# Mutating a minibinder against ribonuclease H

Target, a eumetazoan ribonuclease H sequence: MTQDLGVKKRITDEVVGPAVASSSSSSNIVYCDGCCFNNGFQNARAGIGIYWSYPNLSSVSERLSGKQTNQRAELVAACKALESASDHNLETIEIRTDSMYTINVVTNWINKWKRNEWKTSSGDEVKNKEDIVKLDHLNSQLRVKWTHIRSHAGDVGNEMADKLAKAGAQAEC

Starting binder, 68 residues: QEVFMTEKEIFKAIKRMLRDAAARRGSYMEDDNLEGLTDHFMDQQGITAGNVDNLDDAVDRAVEDFLQ

Folding the sequences together gives this model.
């Protein structure tokens, strides 16, 4: 009904009031997805996709830089979504992803790794450490809700993010 | 014939057991996810190369605790 008052007013207007109070739940929603064609092979190509349900921020479709793996693509997609949220001074956001890996990393597993110099119990360095450190930093910048969605289960936002990630994987850098 | 199990070997065995348990429940987990879960279980259970006399027993304990 009067939905346009909450998010828009924080930066350019002095209105602080009831528009924020009238929208009490996860009104900022972004979908992120990573993909990697030929994952695990020399010719792997990965991409990231970001689709905003609300607010209506620009979609992202990019080739993954660096090592081309599926899980790096998932982590980097989440990073880019949180960067955009932070750059637009959002105080809260719901990130929807089909990556249980990303969710487990950022909400649980990272706690031990920060205490033990980023080593697993096998003594090896935690895979994807650089991306995970960045994600943790970005996750701390605002109030983030992490929501797992099933891939290919008909969620329109996830389908959009998937298409953007696939297009990104095919892009020339 | 004496066989010493390293932490890496125990890690790999537990990771395989977790993969099999997930597969029996219709779930396939990618390798990076399985590594994180394995690391979490070994930490939670205190499983290390130095306190395992029987690999099967240590793996069974870790799986039981995971499924609770």

The target site included a helical face carrying Gln71, Tyr101, Trp109, Lys112 and Trp113, alongside loop residues Thr120 to Ser122, Lys127 and Asn128. The binder laid its second helix across this surface, while its first helix reached the loop.

All structures and binding outcomes here were computed, and none came from an assay. Each variant was built on the baseline, the best design up to that point, and compared with it.

## Glu35 to Asp

Glu35 to Asp yielded a binder predicted to grip the target about as firmly as the baseline, and was not kept. In helix 2, the glutamate had both packed against target Lys127 and formed a salt bridge with it. The shorter aspartate kept only the bridge, suggesting that charge mattered more than length.

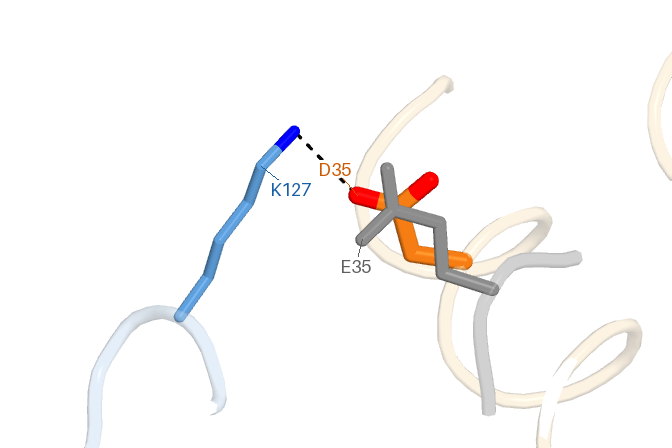
Glu35 to Asp beside target Lys127, with the old side chain gray, the new one orange and target residues blue. The close-ups each come from a single predicted structure, whose polar contacts are dashed; only those that persist from model to model count as bonds in the text.

## Glu7 to Tyr, Glu30 to Asp and Asp32 to Ser

This variant brought a loss in predicted affinity and was dropped. Binder Glu7, in helix 1, had only grazed target Ser121. Loop residue Glu30 had hydrogen bonded to target Asn70 and Gln71, while Asp32 in helix 2 had engaged Gln71, Tyr101, Lys127 and Asn128. Removing the charge beside Lys127 may have hurt, but the variant could not be placed reliably, and no mutation was isolated.

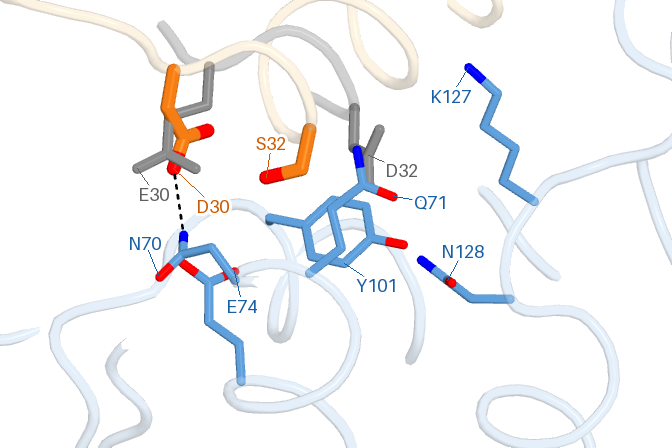
Asp32 to Ser and Glu30 to Asp near target Asn70, Gln71, Tyr101 and Lys127.

## Gly36 to Thr, Asp39 to Glu and His40 to Phe

These helix 2 mutations greatly weakened the modelled interaction and were discarded. Binder Gly36 and His40 had lain against target Trp109, the glycine only lightly. Binder Asp39 had formed a salt bridge to target Lys112 and hydrogen bonds to Trp113 and Ser121. All three replacements were larger, so crowding was plausible, though no dependable pose emerged to show it.

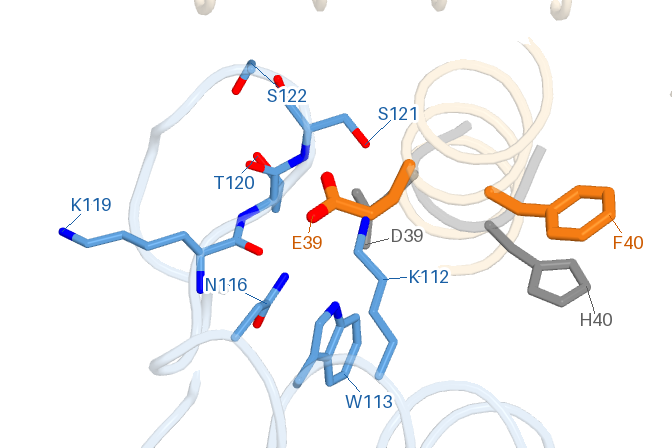
Asp39 to Glu and His40 to Phe, overlaid on the earlier pose near target Lys112, Trp113 and Ser121.

## Glu30 to Leu, Asp32 to Trp and His40 to Val

Predicted affinity after these mutations stood below the baseline's, and they were left behind. Hydrophobic side chains could not reproduce the hydrogen bonds of binder Glu30 or the salt bridge from Asp32 to target Lys127, and valine offered Trp109 no ring. With the binding pose uncertain, these remained possible explanations.

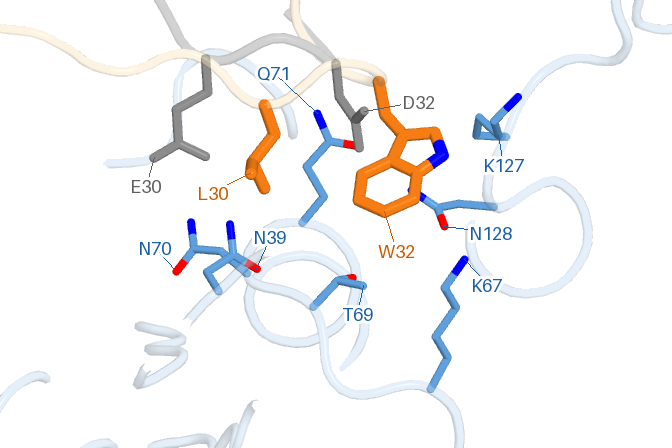
Asp32 to Trp and Glu30 to Leu near target Asn70, Gln71, Lys127 and Asn128.

## Glu7 to Gln

The Glu7 to Gln variant was expected to associate about as readily as the baseline, which stayed in place. Where glutamate had brushed target Ser121, glutamine hydrogen bonded to that residue's backbone and packed against Ser122. The extra contacts brought no evident benefit.

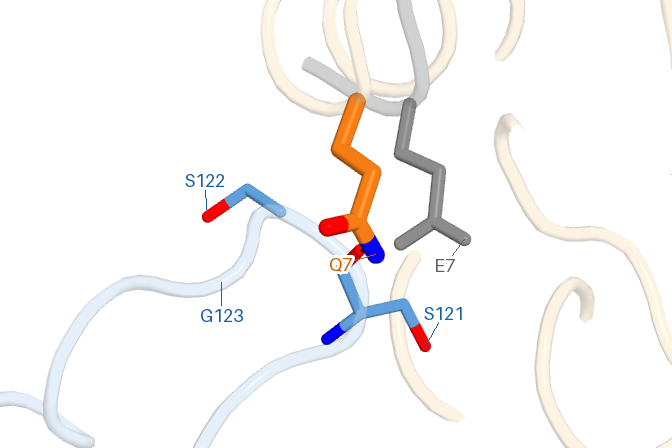
Glu7 to Gln beside target Ser121, Ser122 and Gly123.

## Phe11 to Arg

Phe11 to Arg gave a binder predicted to hold the target far less firmly, and was rejected. The helix 1 phenylalanine had rested on target Ser122, whereas the arginine variant had no trustworthy pose. A flexible, charged side chain probably could not replace the ring's flat packing surface.

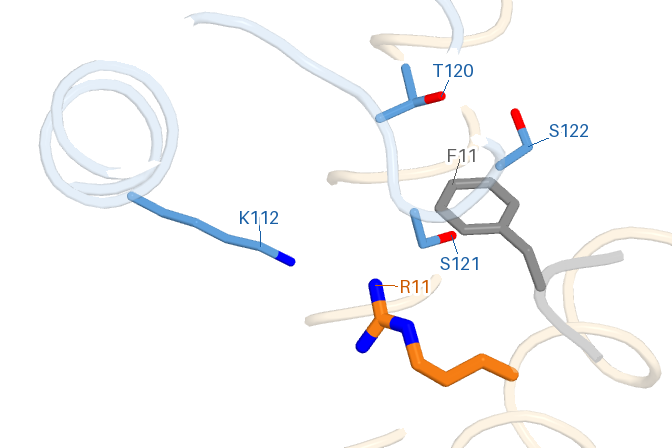
Phe11 to Arg near target Lys112 and Thr120 to Ser122.

## Asn33 to Ser

Asn33 to Ser produced a large gain in predicted affinity and became the baseline. The asparagine in helix 2 had packed against target Tyr101, while serine hydrogen bonded to Gln71. Elsewhere, binder Phe66 gained packing with target Tyr101, Phe11 with Thr120 and Glu30 with Asn70, although Glu35 lost its salt bridge. The smaller side chain may have let the whole binder settle more snugly.

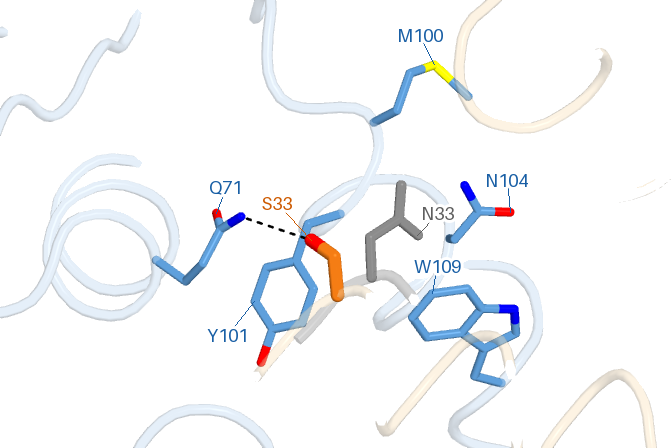
Asn33 to Ser among target Gln71, Met100, Tyr101 and Trp109.

## Glu7 to Asp, Leu37 to Lys and Gln68 to Arg

Together these mutations sharply weakened the computed interaction, so none was retained. Binder Asp7 remained peripheral, and Lys37 in helix 2 still packed on target Trp109, as leucine had. Terminal Gln68 had contacted target Met100, His148 and Arg150, but arginine found no stable partner. Binder Phe66 also lost its packing against Met100, Tyr101 and Trp109. Charge repulsion near Arg150, or a lysine in a hydrophobic patch, could have dislodged this end of the binder.

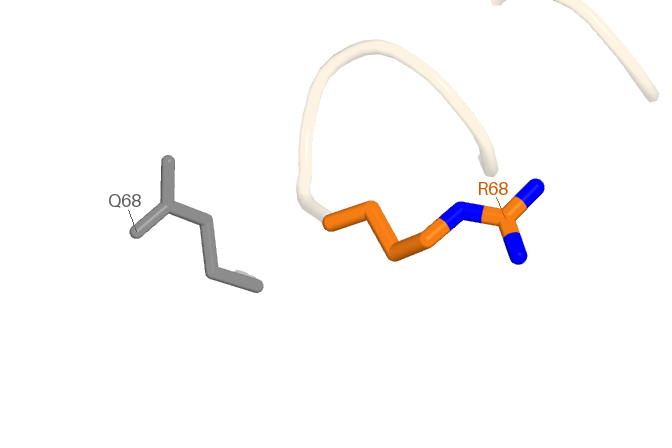
Gln68 to Arg, with the old binder overlaid on the new pose and no target residue close enough to draw.

## Glu7 to Gln alongside Ser33

With Glu7 to Gln, predicted affinity stood about level with the Ser33 baseline, which was retained. Both side chains only skimmed target Ser121, and binder Phe11 lost contact with Thr120. Glutamine's earlier hydrogen bond did not recur, suggesting that it had been incidental.

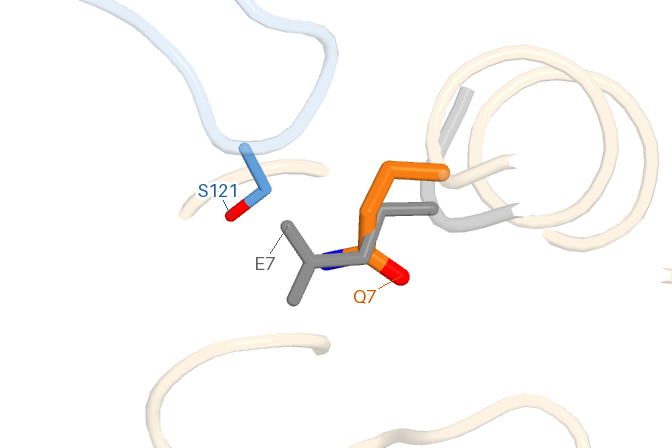
Glu7 to Gln beside target Ser121.

## Phe11 to Leu

The Phe11 to Leu variant was predicted to associate far less readily and was discarded. Phenylalanine had covered target Thr120, Ser121 and Ser122, but leucine scarcely reached Ser122. Binder Lys8, Met42 and Gln68 also lost interactions, although Glu30 gained a hydrogen bond to target Gln71. Taken with the arginine result, this suggested that the ring's shape mattered and hydrophobicity alone was insufficient.

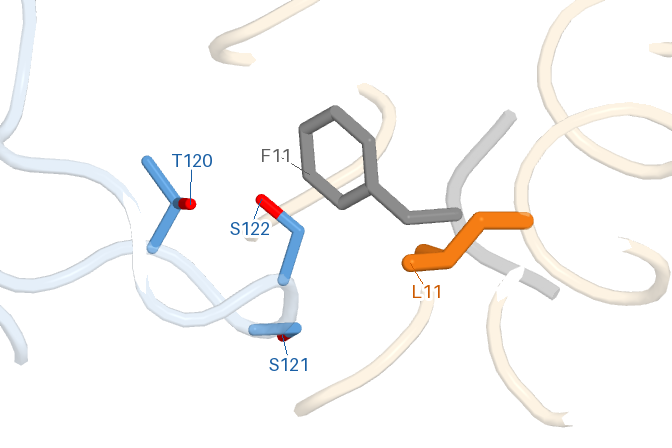
Phe11 to Leu beside target Thr120, Ser121 and Ser122.

## Tyr28 to His

Tyr28 to His left the modelled grip about as firm as before and was not adopted. Neither ring at this loop position made lasting contact with the target. Binder Phe11 again lost its contact with target Thr120, apparently at little cost.

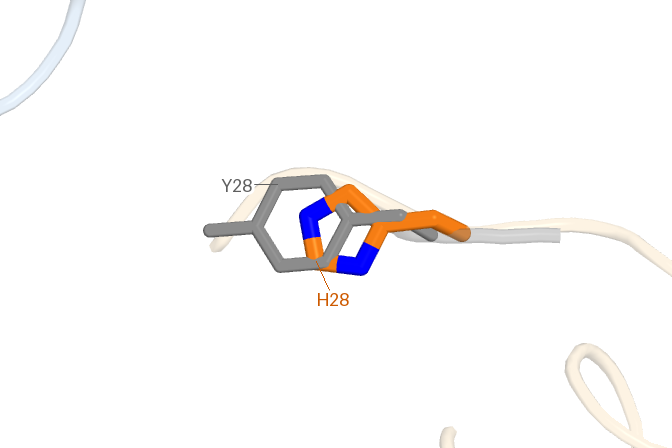
Tyr28 to His, with no target residue close enough to draw.

## Gln45 to Asn

Gln45 to Asn gave near parity in predicted affinity, and the baseline stayed. Although this position lay in helix 2, neither amide engaged the target consistently, so shortening it presumably had little to disturb.

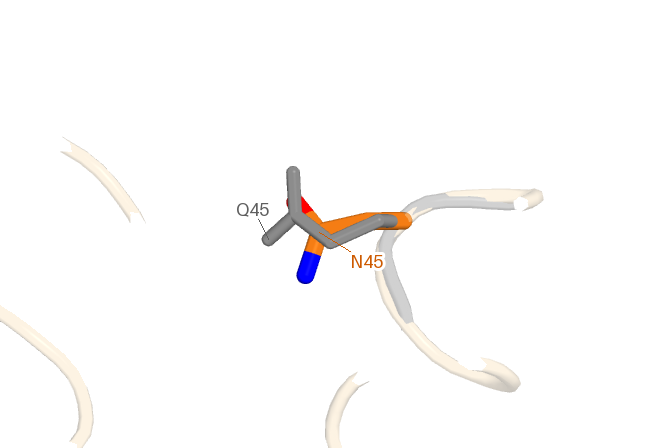
Gln45 to Asn, with no target residue near enough to show.

## Asp32 to Glu, Ala49 to Ser and Asp57 to Ala

These mutations strengthened the predicted interaction, and all three entered the baseline. Binder Glu32 kept the negative charge and the packing against target Gln71, Tyr101 and Lys127, but lost the hydrogen bond to Asn128. Binder positions 49, in a loop, and 57, in helix 3, had no persistent target contacts before or after. Meanwhile, binder Glu7 gained packing and a hydrogen bond with target Ser121, and Lys8 traded its salt bridge to Asp124 for packing on Ser122. The contacts did not clearly explain the gain, and no single mutation could be credited.

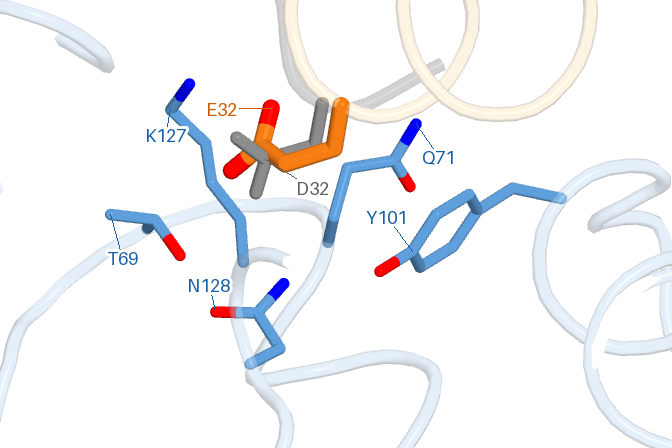
Asp32 to Glu among target Gln71, Tyr101, Lys127 and Asn128.

## Glu7 to Gln, Tyr28 to His and Glu35 to Asp

Computed affinity after this combination stood roughly level with the baseline's, and it was not carried forward. Binder Gln7 packed on target Ser121 without glutamate's hydrogen bond, and His28 stayed out of the interface. Asp35 kept the salt bridge to target Lys127 that Glu35 had by then regained, but not the packing. Binder Lys8 returned to target Asp124, while Lys15 approached the like charge of Lys127. Mutations tolerated singly were thus also tolerated together.

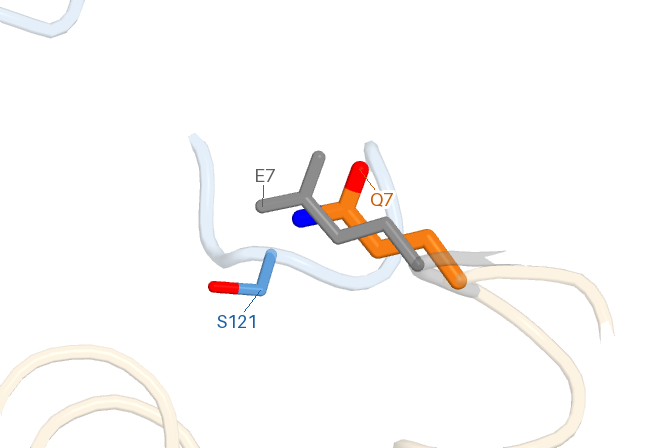
Glu7 to Gln next to target Ser121.

## Glu32 to Thr, Gly36 to Leu and His40 to Tyr

This variant was expected to associate far less readily than the baseline and was dropped. Threonine removed the acid beside target Lys127, and leucine added bulk where glycine had grazed Trp109 and Trp113. Tyrosine replaced a histidine that had packed on target Trp109 and hydrogen bonded to Asn108. Any of these might have spoiled the fit, but no reliable pose was obtained.

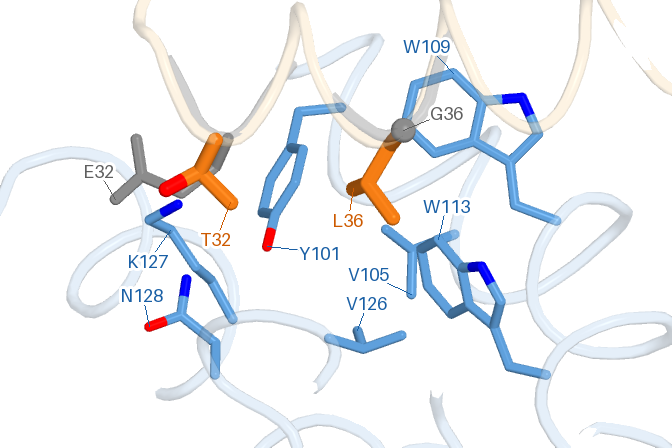
Glu32 to Thr and Gly36 to Leu, overlaid on the earlier pose near target Tyr101, Trp109, Trp113 and Lys127.

## The final design and what the target favored

The best design carried Asp32 to Glu, Asn33 to Ser, Ala49 to Ser and Asp57 to Ala. Its interface was modelled with confidence, and its predicted binding far exceeded that of the start.

Final binder: QEVFMTEKEIFKAIKRMLRDAAARRGSYMEDESLEGLTDHFMDQQGITSGNVDNLDAAVDRAVEDFLQ

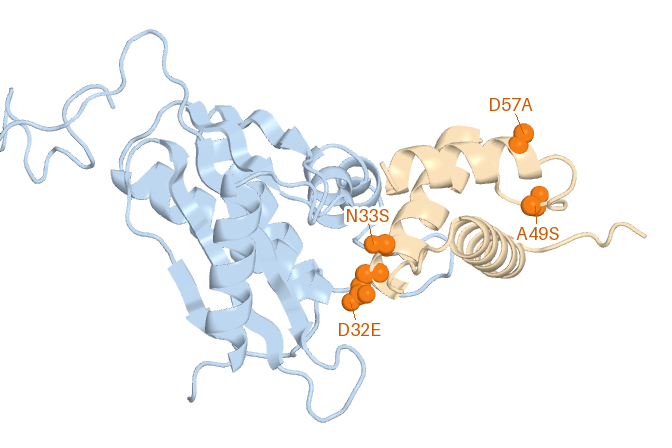
The final complex, with the target pale blue, the binder pale orange and side chains that differ from the start as orange spheres.

The clearest lessons came from single mutations. The predictions favored a small, polar serine at binder position 33, near target Gln71 and Tyr101. They also favored phenylalanine at position 11, against target Thr120 to Ser122, where both leucine and arginine were costly.

The favored models placed acids at binder positions 31, 32 and 35 around target Lys127, and at 39 and 43 near Lys112 and Arg115. Binder Leu37, His40 and Phe66 covered target Trp109, while Glu30 and Gln68 supplied hydrogen bonds. The mutations tried at binder positions 7, 28, 35 and 45 made little difference on their own.

On the weaker evidence of combined mutations, the predictions argued against losing the acid at binder position 32, enlarging Gly36, replacing Glu30, Asp39 or His40, and putting positive charge at 37 or 68.